Nanobody substitutions against a bacterial thioesterase III

The target is thioesterase III from bacteria: MPISPTYVKSFTIPQNAIDENGHVNNVVYVQWMQDIAVEHYASIGGIEAQGPDATWVVRSHKVEYFLPAYEGEEVEVRTWVENIQRVRSLRKYEFVRKADEKILVKGETDWVFVDIKSGRPLAIPKEVAGVFEDLGMSEK

The starting nanobody, numbered sequentially along its chain: EVQLVESGGGLVQAGGSLRLSCVASGIGSLGYFMAWYRQPPGNERDWVATIAISGTYYADSVKGRFTVSRDNAKNTLYLQMNSLEPEDTATYYCWDGLRDIWGQGTLVTVSS

This is the structural model for those sequences.
Amino acid sequence: MPISPTYVKSFTIPQNAIDENGHVNNVVYVQWMQDIAVEHYASIGGIEAQGPDATWVVRSHKVEYFLPAYEGEEVEVRTWVENIQRVRSLRKYEFVRKADEKILVKGETDWVFVDIKSGRPLAIPKEVAGVFEDLGMSEK
Amino acid sequence: EVQLVESGGGLVQAGGSLRLSCVASGIGSLGYFMAWYRQPPGNERDWVATIAISGTYYADSVKGRFTVSRDNAKNTLYLQMNSLEPEDTATYYCWDGLRDIWGQGTLVTVSS
């Protein structure tokens, strides 16, 4: 069960995302996943809550490609936190083509909360976990 | 497997500048959590700087003088070192924090 509200953003697929095969480069989706995750986290106060001595790193991405997408298509990106464990957060993503409401790509990222010096996992403080919970789309 | 190779070290006078490079080679890319450490002669390794997805972080002793950056197209991590002091003399190592891979180091000597 998701512990955070879904964060939603729409954008038009730019030409620079297109590879030699004429559709969105599969690797570009990983960049978009990371971008929207940081945007969501910042928008709900996460950067302030975590403080100066900790950050989040990616342990892994999983990406499933269902349909190709093309320059000029409108895409709605949806992301939410599915769960938080002691040191990890599972984030999920859906990329949906607006014209026909079809899912283009599904993704997930295993984020780990770490010390900025050692890279060692840290327990997620209640303040940080709290920015995801029960906030809805509220403050934005 | 990924290998990290540092370069750009050398002898420089106090107040000078150097730019260190760390190239990720082999199969793979520069990691998402990279750091610079330094080991002064006869001492333990000290943390210098970290670059992560959401930002850059510095030891107090180098803030304002050193800048960490990355060029993903070149699989290269950089450390720009300005206003060098004799206390900055050390072997500098890049570290992939998630893979726990260290480079072999590049020596920086700052003379007074």
């Amino acid at each position: 069960m998701p512990i955070s509200p879904t964060y939603v953003k729409s954008f038009t697929i730019p030409q620079n995302a297109i590879d030699e095969n004429g559709h969105v480069n599969n690797v570009v989706y990983v960049q978009w996943m990371q971008d929207i995750a940081v945007e969501h986290y910042a928008s709900i106060g996460g950067i302030e809550a975590q403080g100066p001595d900790a950050t989040w790193v990616v342990r892994s991405h999983k990406v499933e490609y269902f349909l190709p997408a093309y320059e000029g298509e409108e895409v709605e990106v949806r992301t939410w936190v599915e769960n938080i464990q002691r040191v990890r957060s599972l984030r999920k993503y859906e990329f949906v083509r607006k014209a026909d409401e079809k899912i283009l790509v599904k993704g997930e990222t295993d984020w780990v909360f770490v010390d900025i010096k050692s890279g060692r996992p840290l327990a997620i403080p209640k303040e940080v976990a709290g920015v995801f919970e029960d906030l809805g789309m509220s403050e934005k | 497997e990924v290998q990290l190779v540092e370069s750009g070290g050398g002898l420089v006078q106090a107040g000078g500048s150097l730019r260190l490079s760390c190239v990720a080679s082999g199969i793979g890319s520069l990691g998402y959590f990279m750091a610079w450490y330094r080991q002064p002669p006869g001492n333990e390794r000290d943390w210098v700087a970290t670059i992560a997805i959401s930002g850059t972080y510095y030891a107090d002793s180098v803030k304002g003088r050193f800048t960490v950056s990355r060029d993903n197209a070149k699989n290269t991590l950089y450390l720009q070192m300005n206003s060098l002091e004799p206390e900055d003399t050390a072997t500098y190592y890049c570290w992939d924090g998630l893979r726990d891979i260290w480079g072999q180091g590049t020596l920086v000597t700052v003379s007074s």

All structures and outcomes here are computed predictions, and none has been measured in an assay.

Q: What does Y32S/G97Y, in the binder's CDR1 and CDR3, do to the starting design?

A: The variant is predicted to bind more weakly, so the start remains the template, the best design so far. Binder Tyr32 originally rests against target Gln34, while Gly97 has no steady partner. The variant cannot be placed reliably, and this step alone cannot assign the loss to either substitution.

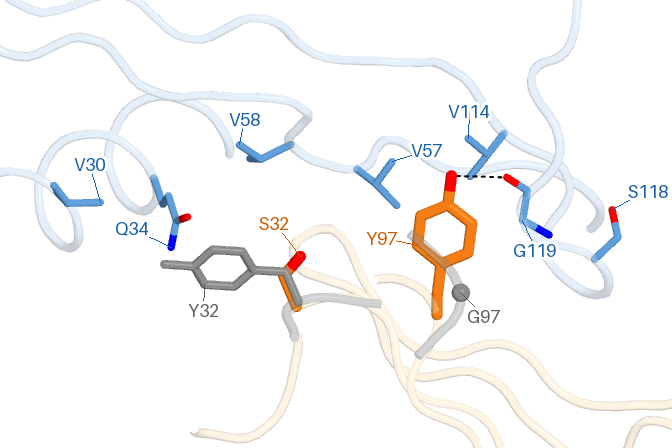
Y32S/G97Y near target Gln34, Val57 and Gly119, with old side chains gray, new ones orange and target residues blue. In every panel, a dashed line is a polar contact in that particular model; the text goes by what most predictions agree on, which may be fewer bonds.

Q: What happens with I53P in CDR2?

A: It is expected to enhance affinity and becomes the template. Binder Ile53 lies against Val58 and Trp111 on the target's strands. Proline keeps the Trp111 contact, and binder Tyr32 now reaches Val58. The compact ring may suit the space beside the tryptophan while stiffening the loop.

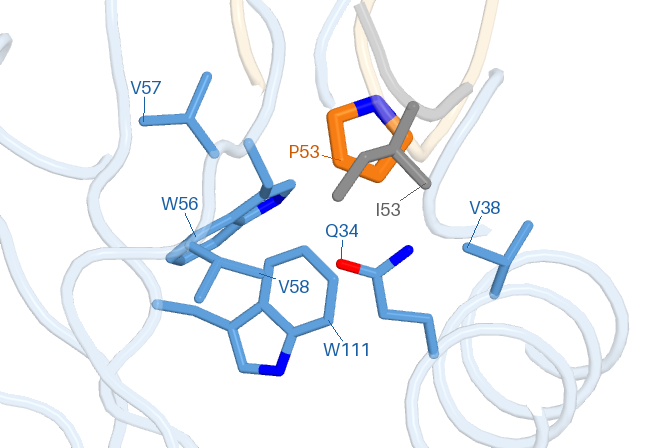
I53P with target Val58 and Trp111.

Q: How does G97Y fare alone?

A: This is a much poorer predicted binder. Binder Gly97 has no lasting target contact to lose, yet tyrosine leaves the complex without a dependable pose. CDR3 may need glycine's small size or backbone freedom here.

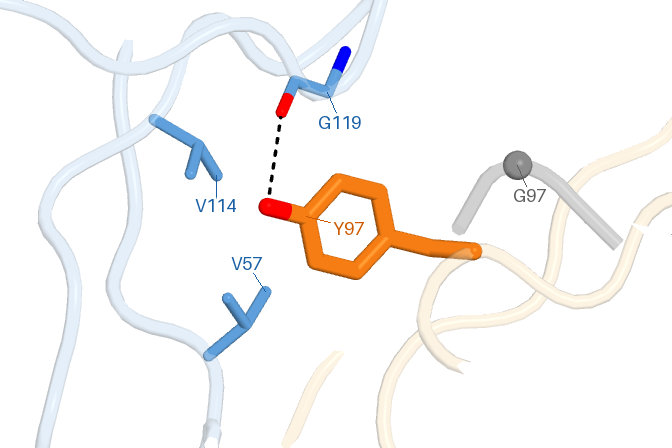
G97Y with target Val57, Val114 and Gly119.

Q: What follows from P53R in CDR2?

A: Predicted binding is far weaker. Binder Pro53 sits against target Trp111, whereas the arginine variant has no trustworthy placement. A long, charged side chain plausibly fits this largely nonpolar spot badly.

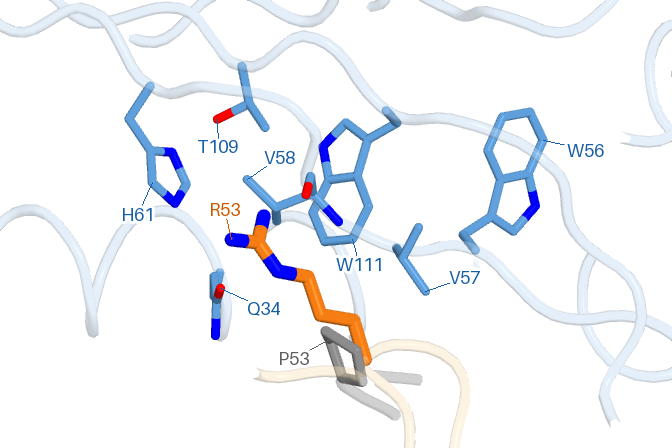
P53R laid onto the earlier design's pose, with target Val58 and Trp111.

Q: And the neighboring CDR2 substitutions A52I/P53E?

A: Together they are expected to reduce affinity sharply. In the template, binder Ala52 touches target Thr55 and Pro53 touches Trp111. The variant finds no convincing pose. Extra bulk at 52 or a negative charge at 53 could each be responsible.

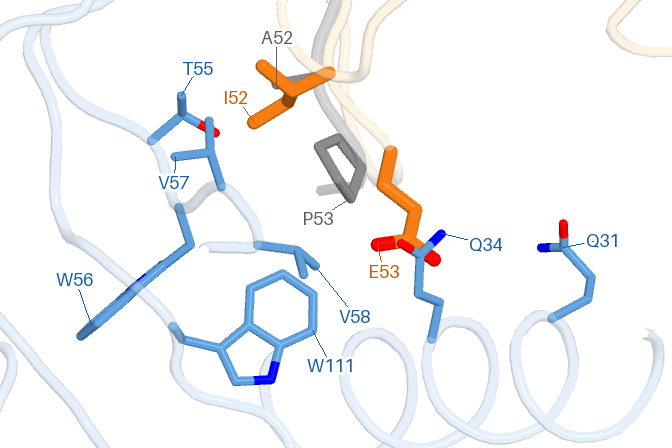
A52I/P53E laid onto the earlier design's pose, with target Thr55 and Trp111.

Q: What does P53Y do?

A: The design is predicted to bind much more weakly. The contact of binder Pro53 with target Trp111 gives way to an uncertain placement. Aromatic rings can pack well together, but tyrosine may be too large here, or the loop may depend on proline's shape.

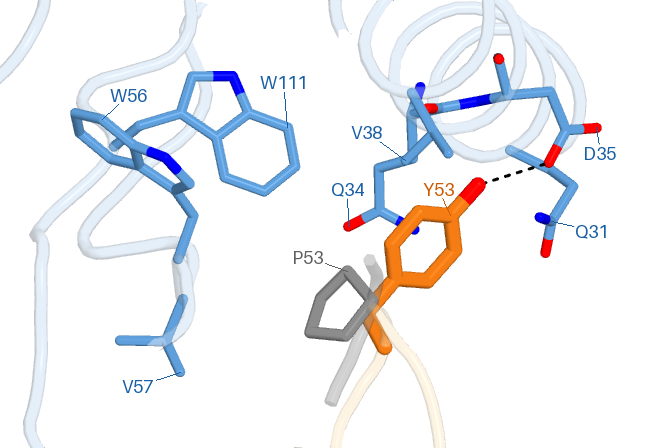
P53Y with target Gln34, Val38 and Trp111.

Q: What comes of F33S/W95Q, in CDR1 and CDR3?

A: The result is a far poorer predicted binder. Binder Phe33 covers target Val57, Val114, Ile116 and Gly119, and Trp95 leans on target Ser118. With both rings replaced by smaller polar groups, no reliable pose emerges. Lost nonpolar packing is a likely cause, though the substitutions cannot be separated.

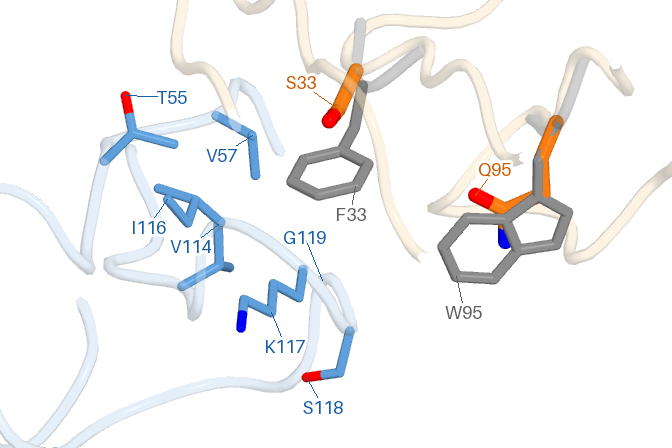
F33S/W95Q laid onto the earlier design's pose, with target Val57, Ile116 and Ser118.

Q: How does F33Y in CDR1 compare with the template?

A: Expected affinity falls steeply, and the binder can no longer be placed with confidence. Tyrosine adds only a hydroxyl to binder Phe33, but the ring lies against target Val57, Val114 and Ile116. That greasy patch may offer the hydroxyl neither room nor a partner.

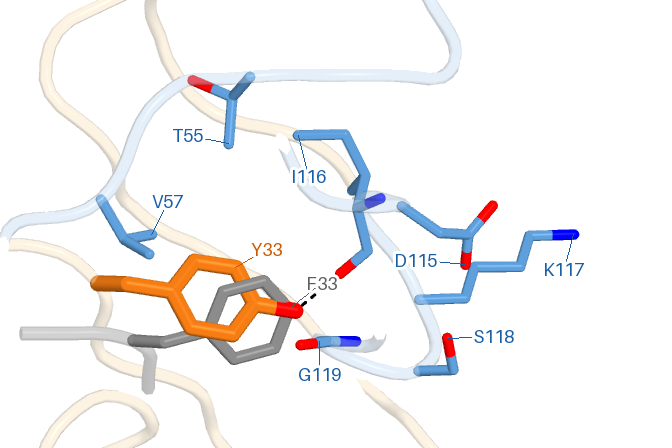
F33Y with target Val57, Ile116 and Gly119.

Q: What is the effect of L30I/P53I, in CDR1 and CDR2?

A: The pair is predicted to bind more weakly. Neither leucine nor isoleucine at binder position 30 holds a steady contact. Ile53 touches target Gln34 and Val58 as well as Trp111, but binder Tyr32 loses Val58. This agrees with the earlier preference for proline, and shows that a side chain touching more residues need not be better.

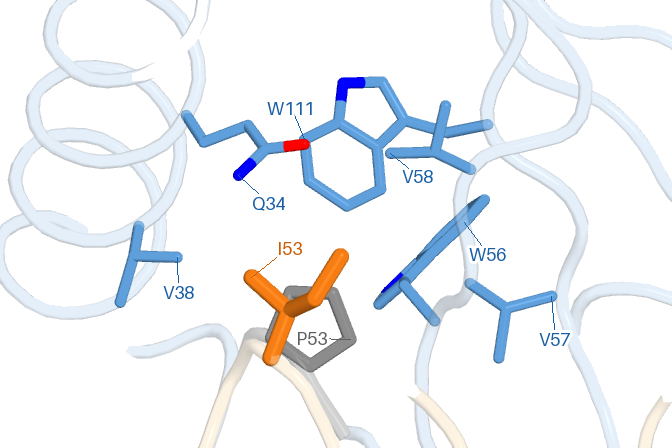
P53I with target Gln34, Val58 and Trp111.

Q: What about F33V?

A: It is expected to reduce affinity greatly. The packing of binder Phe33 across target Val57, Val114, Ile116 and Gly119 is replaced by no dependable pose. Valine is nonpolar, but it is short and branches next to the backbone, so it may not reach the patch.

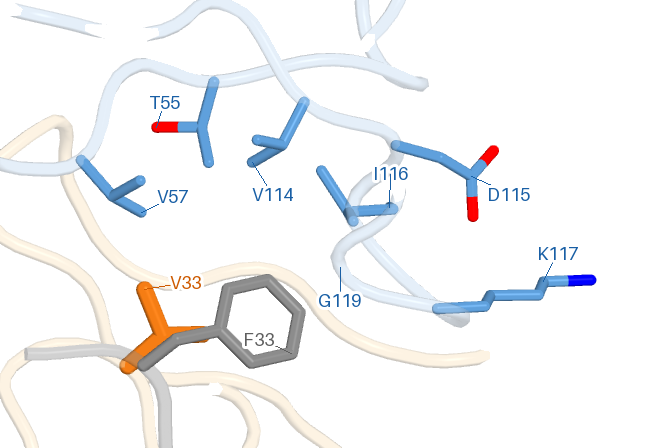
F33V laid onto the earlier design's pose, with target Val57, Val114 and Ile116.

Q: What happens with Y32S/F33L in CDR1?

A: This variant is predicted to bind far more tightly and becomes the template. Binder Tyr32 lies against target Gln34 and Val58, whereas Ser32 nestles against Val57 and Val58 and hydrogen bonds to the Val58 backbone. Leu33 keeps only Val57 from the phenylalanine's patch. Elsewhere, binder Thr50 gains packing with target Ile116, Ser54 with Val38, and Trp95 with Lys117. Smaller side chains may let the binder settle closer to the strand, but neither substitution is tested alone.

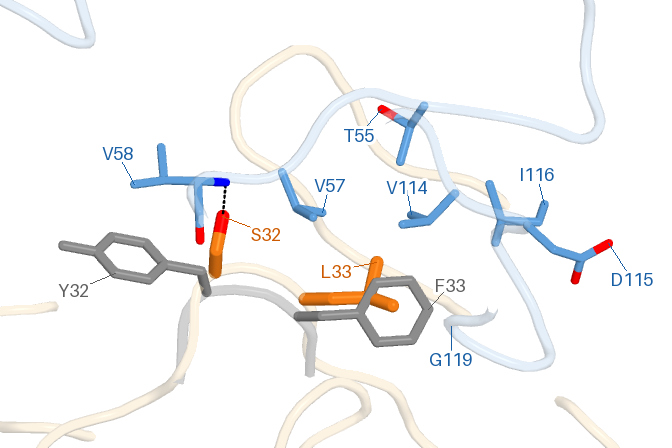
Y32S/F33L with target Val57, Val58 and Ile116.

Q: How does G97Y behave on this template?

A: Predicted binding is much weaker. Binder Gly97 only grazes target Ser118 and Gly119, and tyrosine packs against both. However, binder Ser32 loses its packing with target Val57, Thr50 with Ile116, and Ser54 with Val38. The ring seems to prop the binder away from the rest of the site.

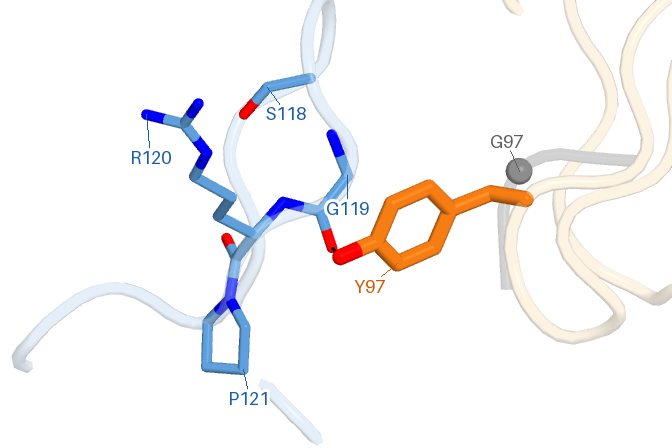
G97Y with target Ser118 and Gly119.

Q: What does Y57R in CDR2 do?

A: It makes a far poorer predicted binder. Binder Tyr57 hydrogen bonds to target Gln50 and Thr55 and lies against Thr55 and Ile116. Arginine keeps Ile116, but otherwise turns to target Pro52 and bonds to the backbone of Gly51 and Ala54. Binder Thr50 loses both its hydrogen bond and its packing with Ile116, and Ser54 leaves target Val38. The flat tyrosine probably seats CDR2 in a way the flexible arginine cannot.

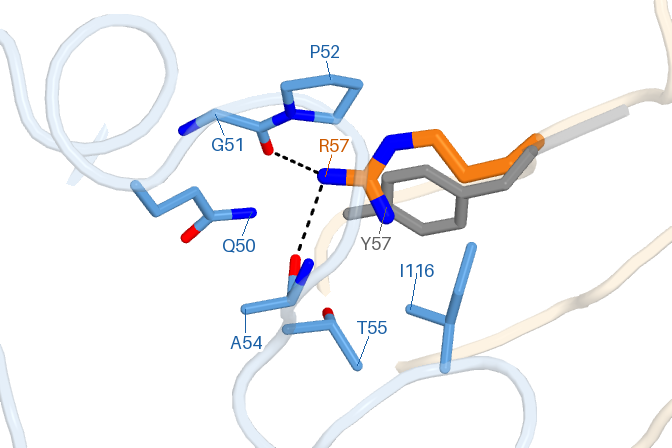
Y57R with target Gln50, Pro52, Thr55 and Ile116.

Q: What is the outcome of G28I/S54L, in CDR1 and CDR2?

A: The pair is expected to enhance affinity and is carried forward as the template. Binder Ser54 touches target Val38 and hydrogen bonds to Thr55. Leucine gives up that bond and fills a hydrophobic pocket formed by target Val38, Tyr41, Ile47 and Trp56.

Binder Ser32 loses its contacts, but Gly31 now forms a backbone-to-backbone hydrogen bond with target Val58. Binder Leu33 also reaches target Ile116, and Pro53 reaches Val57. Position 28 has no steady contact before or after, so Leu54 is the likelier source of the gain, though Ile28 could influence the loop's shape.

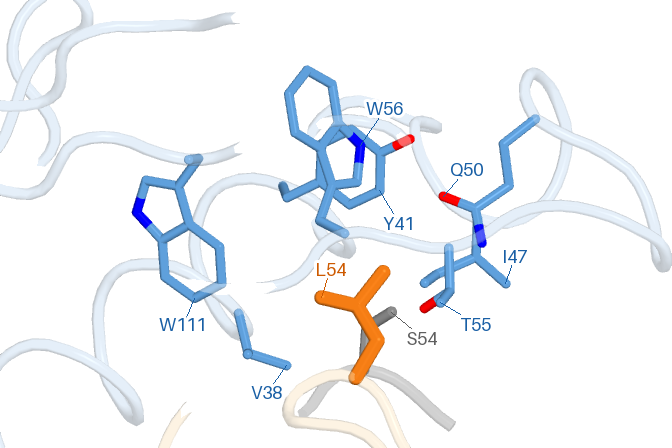
S54L with target Val38, Tyr41, Ile47 and Trp56.

Q: How does G31S/L33R in CDR1 fare?

A: It is predicted to bind far more weakly, with no reliable pose. In the template, the backbone of binder Gly31 bonds to target Gln34 and Val58, and Leu33 lies against Val57 and Ile116. Burying a charge on that nonpolar patch is a plausible cost, but this step does not isolate it.

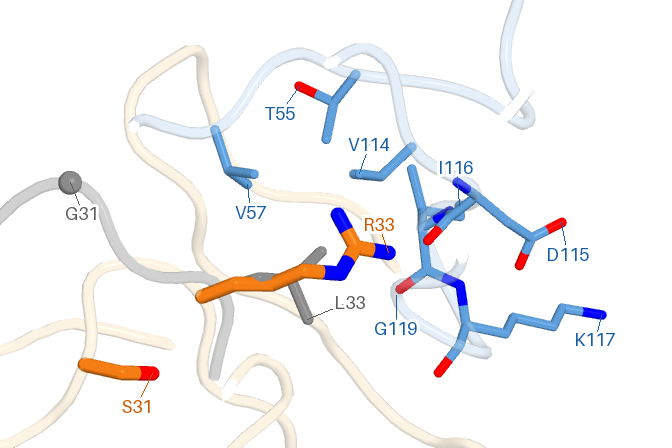
G31S/L33R laid onto the earlier design's pose, with target Val57 and Ile116.

Q: What follows from L54E in CDR2?

A: Expected affinity is reduced. Like leucine, binder Glu54 touches target Val38 and Ile47. It adds hydrogen bonds to Gln50 and Thr55, and both it and binder Ala52 pack against Thr55. But it loses target Tyr41 and Trp56, and polar bonds at the rim apparently do not make up for leaving the aromatic walls.

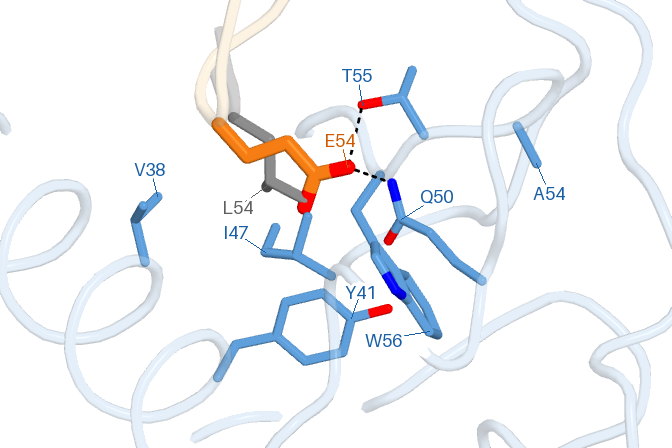
L54E with target Tyr41, Gln50, Thr55 and Trp56.

Q: What does G31S/P53I, in CDR1 and CDR2, do?

A: A much poorer predicted binder results. Binder Ser31 lacks glycine's bonds to target Gln34 and Val58, Ile53 keeps Trp111 but loses Val57, and binder Leu33 slips off Ile116. A hydrogen bond from binder Tyr57 to target Gln50 and packing of Leu98 on target Val57 appear, evidently without compensating.

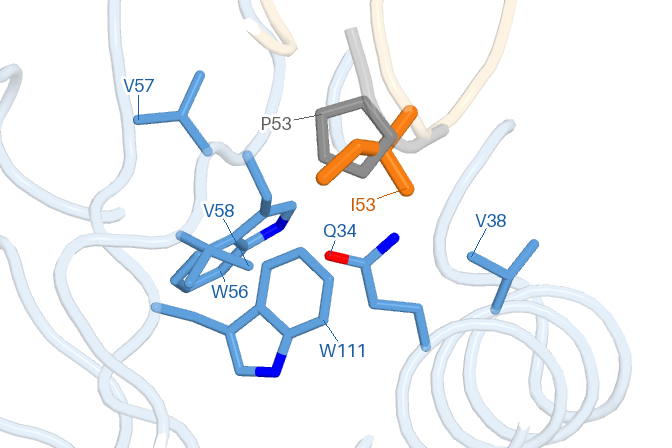
P53I with target Val57, Val58 and Trp111.

Q: What does G31S do alone?

A: Predicted binding is essentially unchanged, and the template stays. Binder position 31 again loses its bonds to target Gln34 and Val58, and Leu33 loses Ile116. This time binder Ser32 packs against Val58 and bonds to its backbone, which may offset the loss. Since serine is tolerated alone, the large drops in its paired variants probably come from L33R and P53I, or from the combinations.

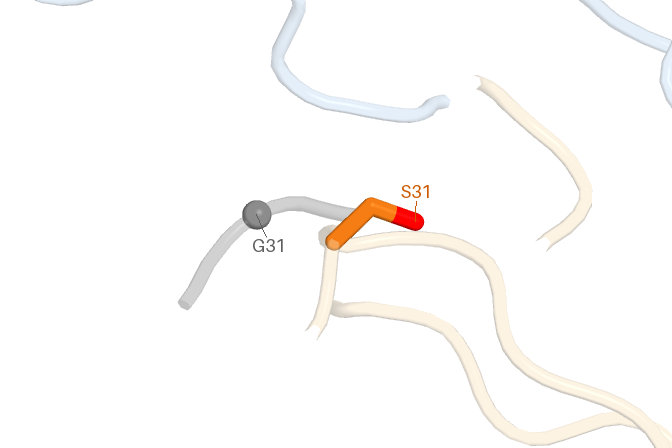
G31S, with the old binder laid onto the new pose and no target residue close enough to be drawn.

The best design overall carries G28I/Y32S/F33L/I53P/S54L. It has a confidently modelled interface and is predicted to bind far more tightly than the start.

Its sequence is: EVQLVESGGGLVQAGGSLRLSCVASGIISLGSLMAWYRQPPGNERDWVATIAPLGTYYADSVKGRFTVSRDNAKNTLYLQMNSLEPEDTATYYCWDGLRDIWGQGTLVTVSS

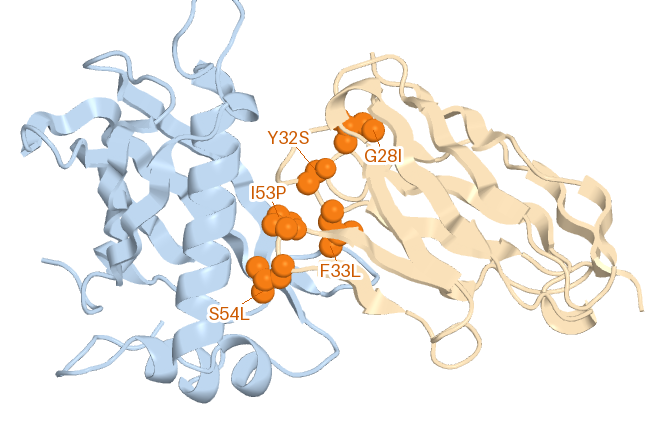
The whole final complex, with the target pale blue, the binder pale orange and side chains that differ from the start as orange spheres.

Against this target, the predictions favor well-fitted nonpolar side chains along the strands and the adjoining pocket. Binder position 54 does best with leucine among target Val38, Tyr41, Ile47 and Trp56. Position 53 prefers compact proline against target Val57 and Trp111. Position 33 suits leucine on target Val57 and Ile116, alongside a small serine at 32. CDR1 seems to benefit from a hydrogen bond to the target's Val58 backbone, which either Gly31 or Ser32 can supply.

The predictions also favor keeping binder Tyr57 against target Thr55 and Ile116. In the final model, binder Tyr37, Trp47, Thr50 and Trp95 hold the target's Ile116 to Ser118 loop through packing and hydrogen bonds to its backbone, although none of them is varied alone. They disfavor charge at binder positions 53, 54 and 57, and probably at 33, as well as tyrosine or valine at 33, a large ring at 53, and tyrosine in place of Gly97.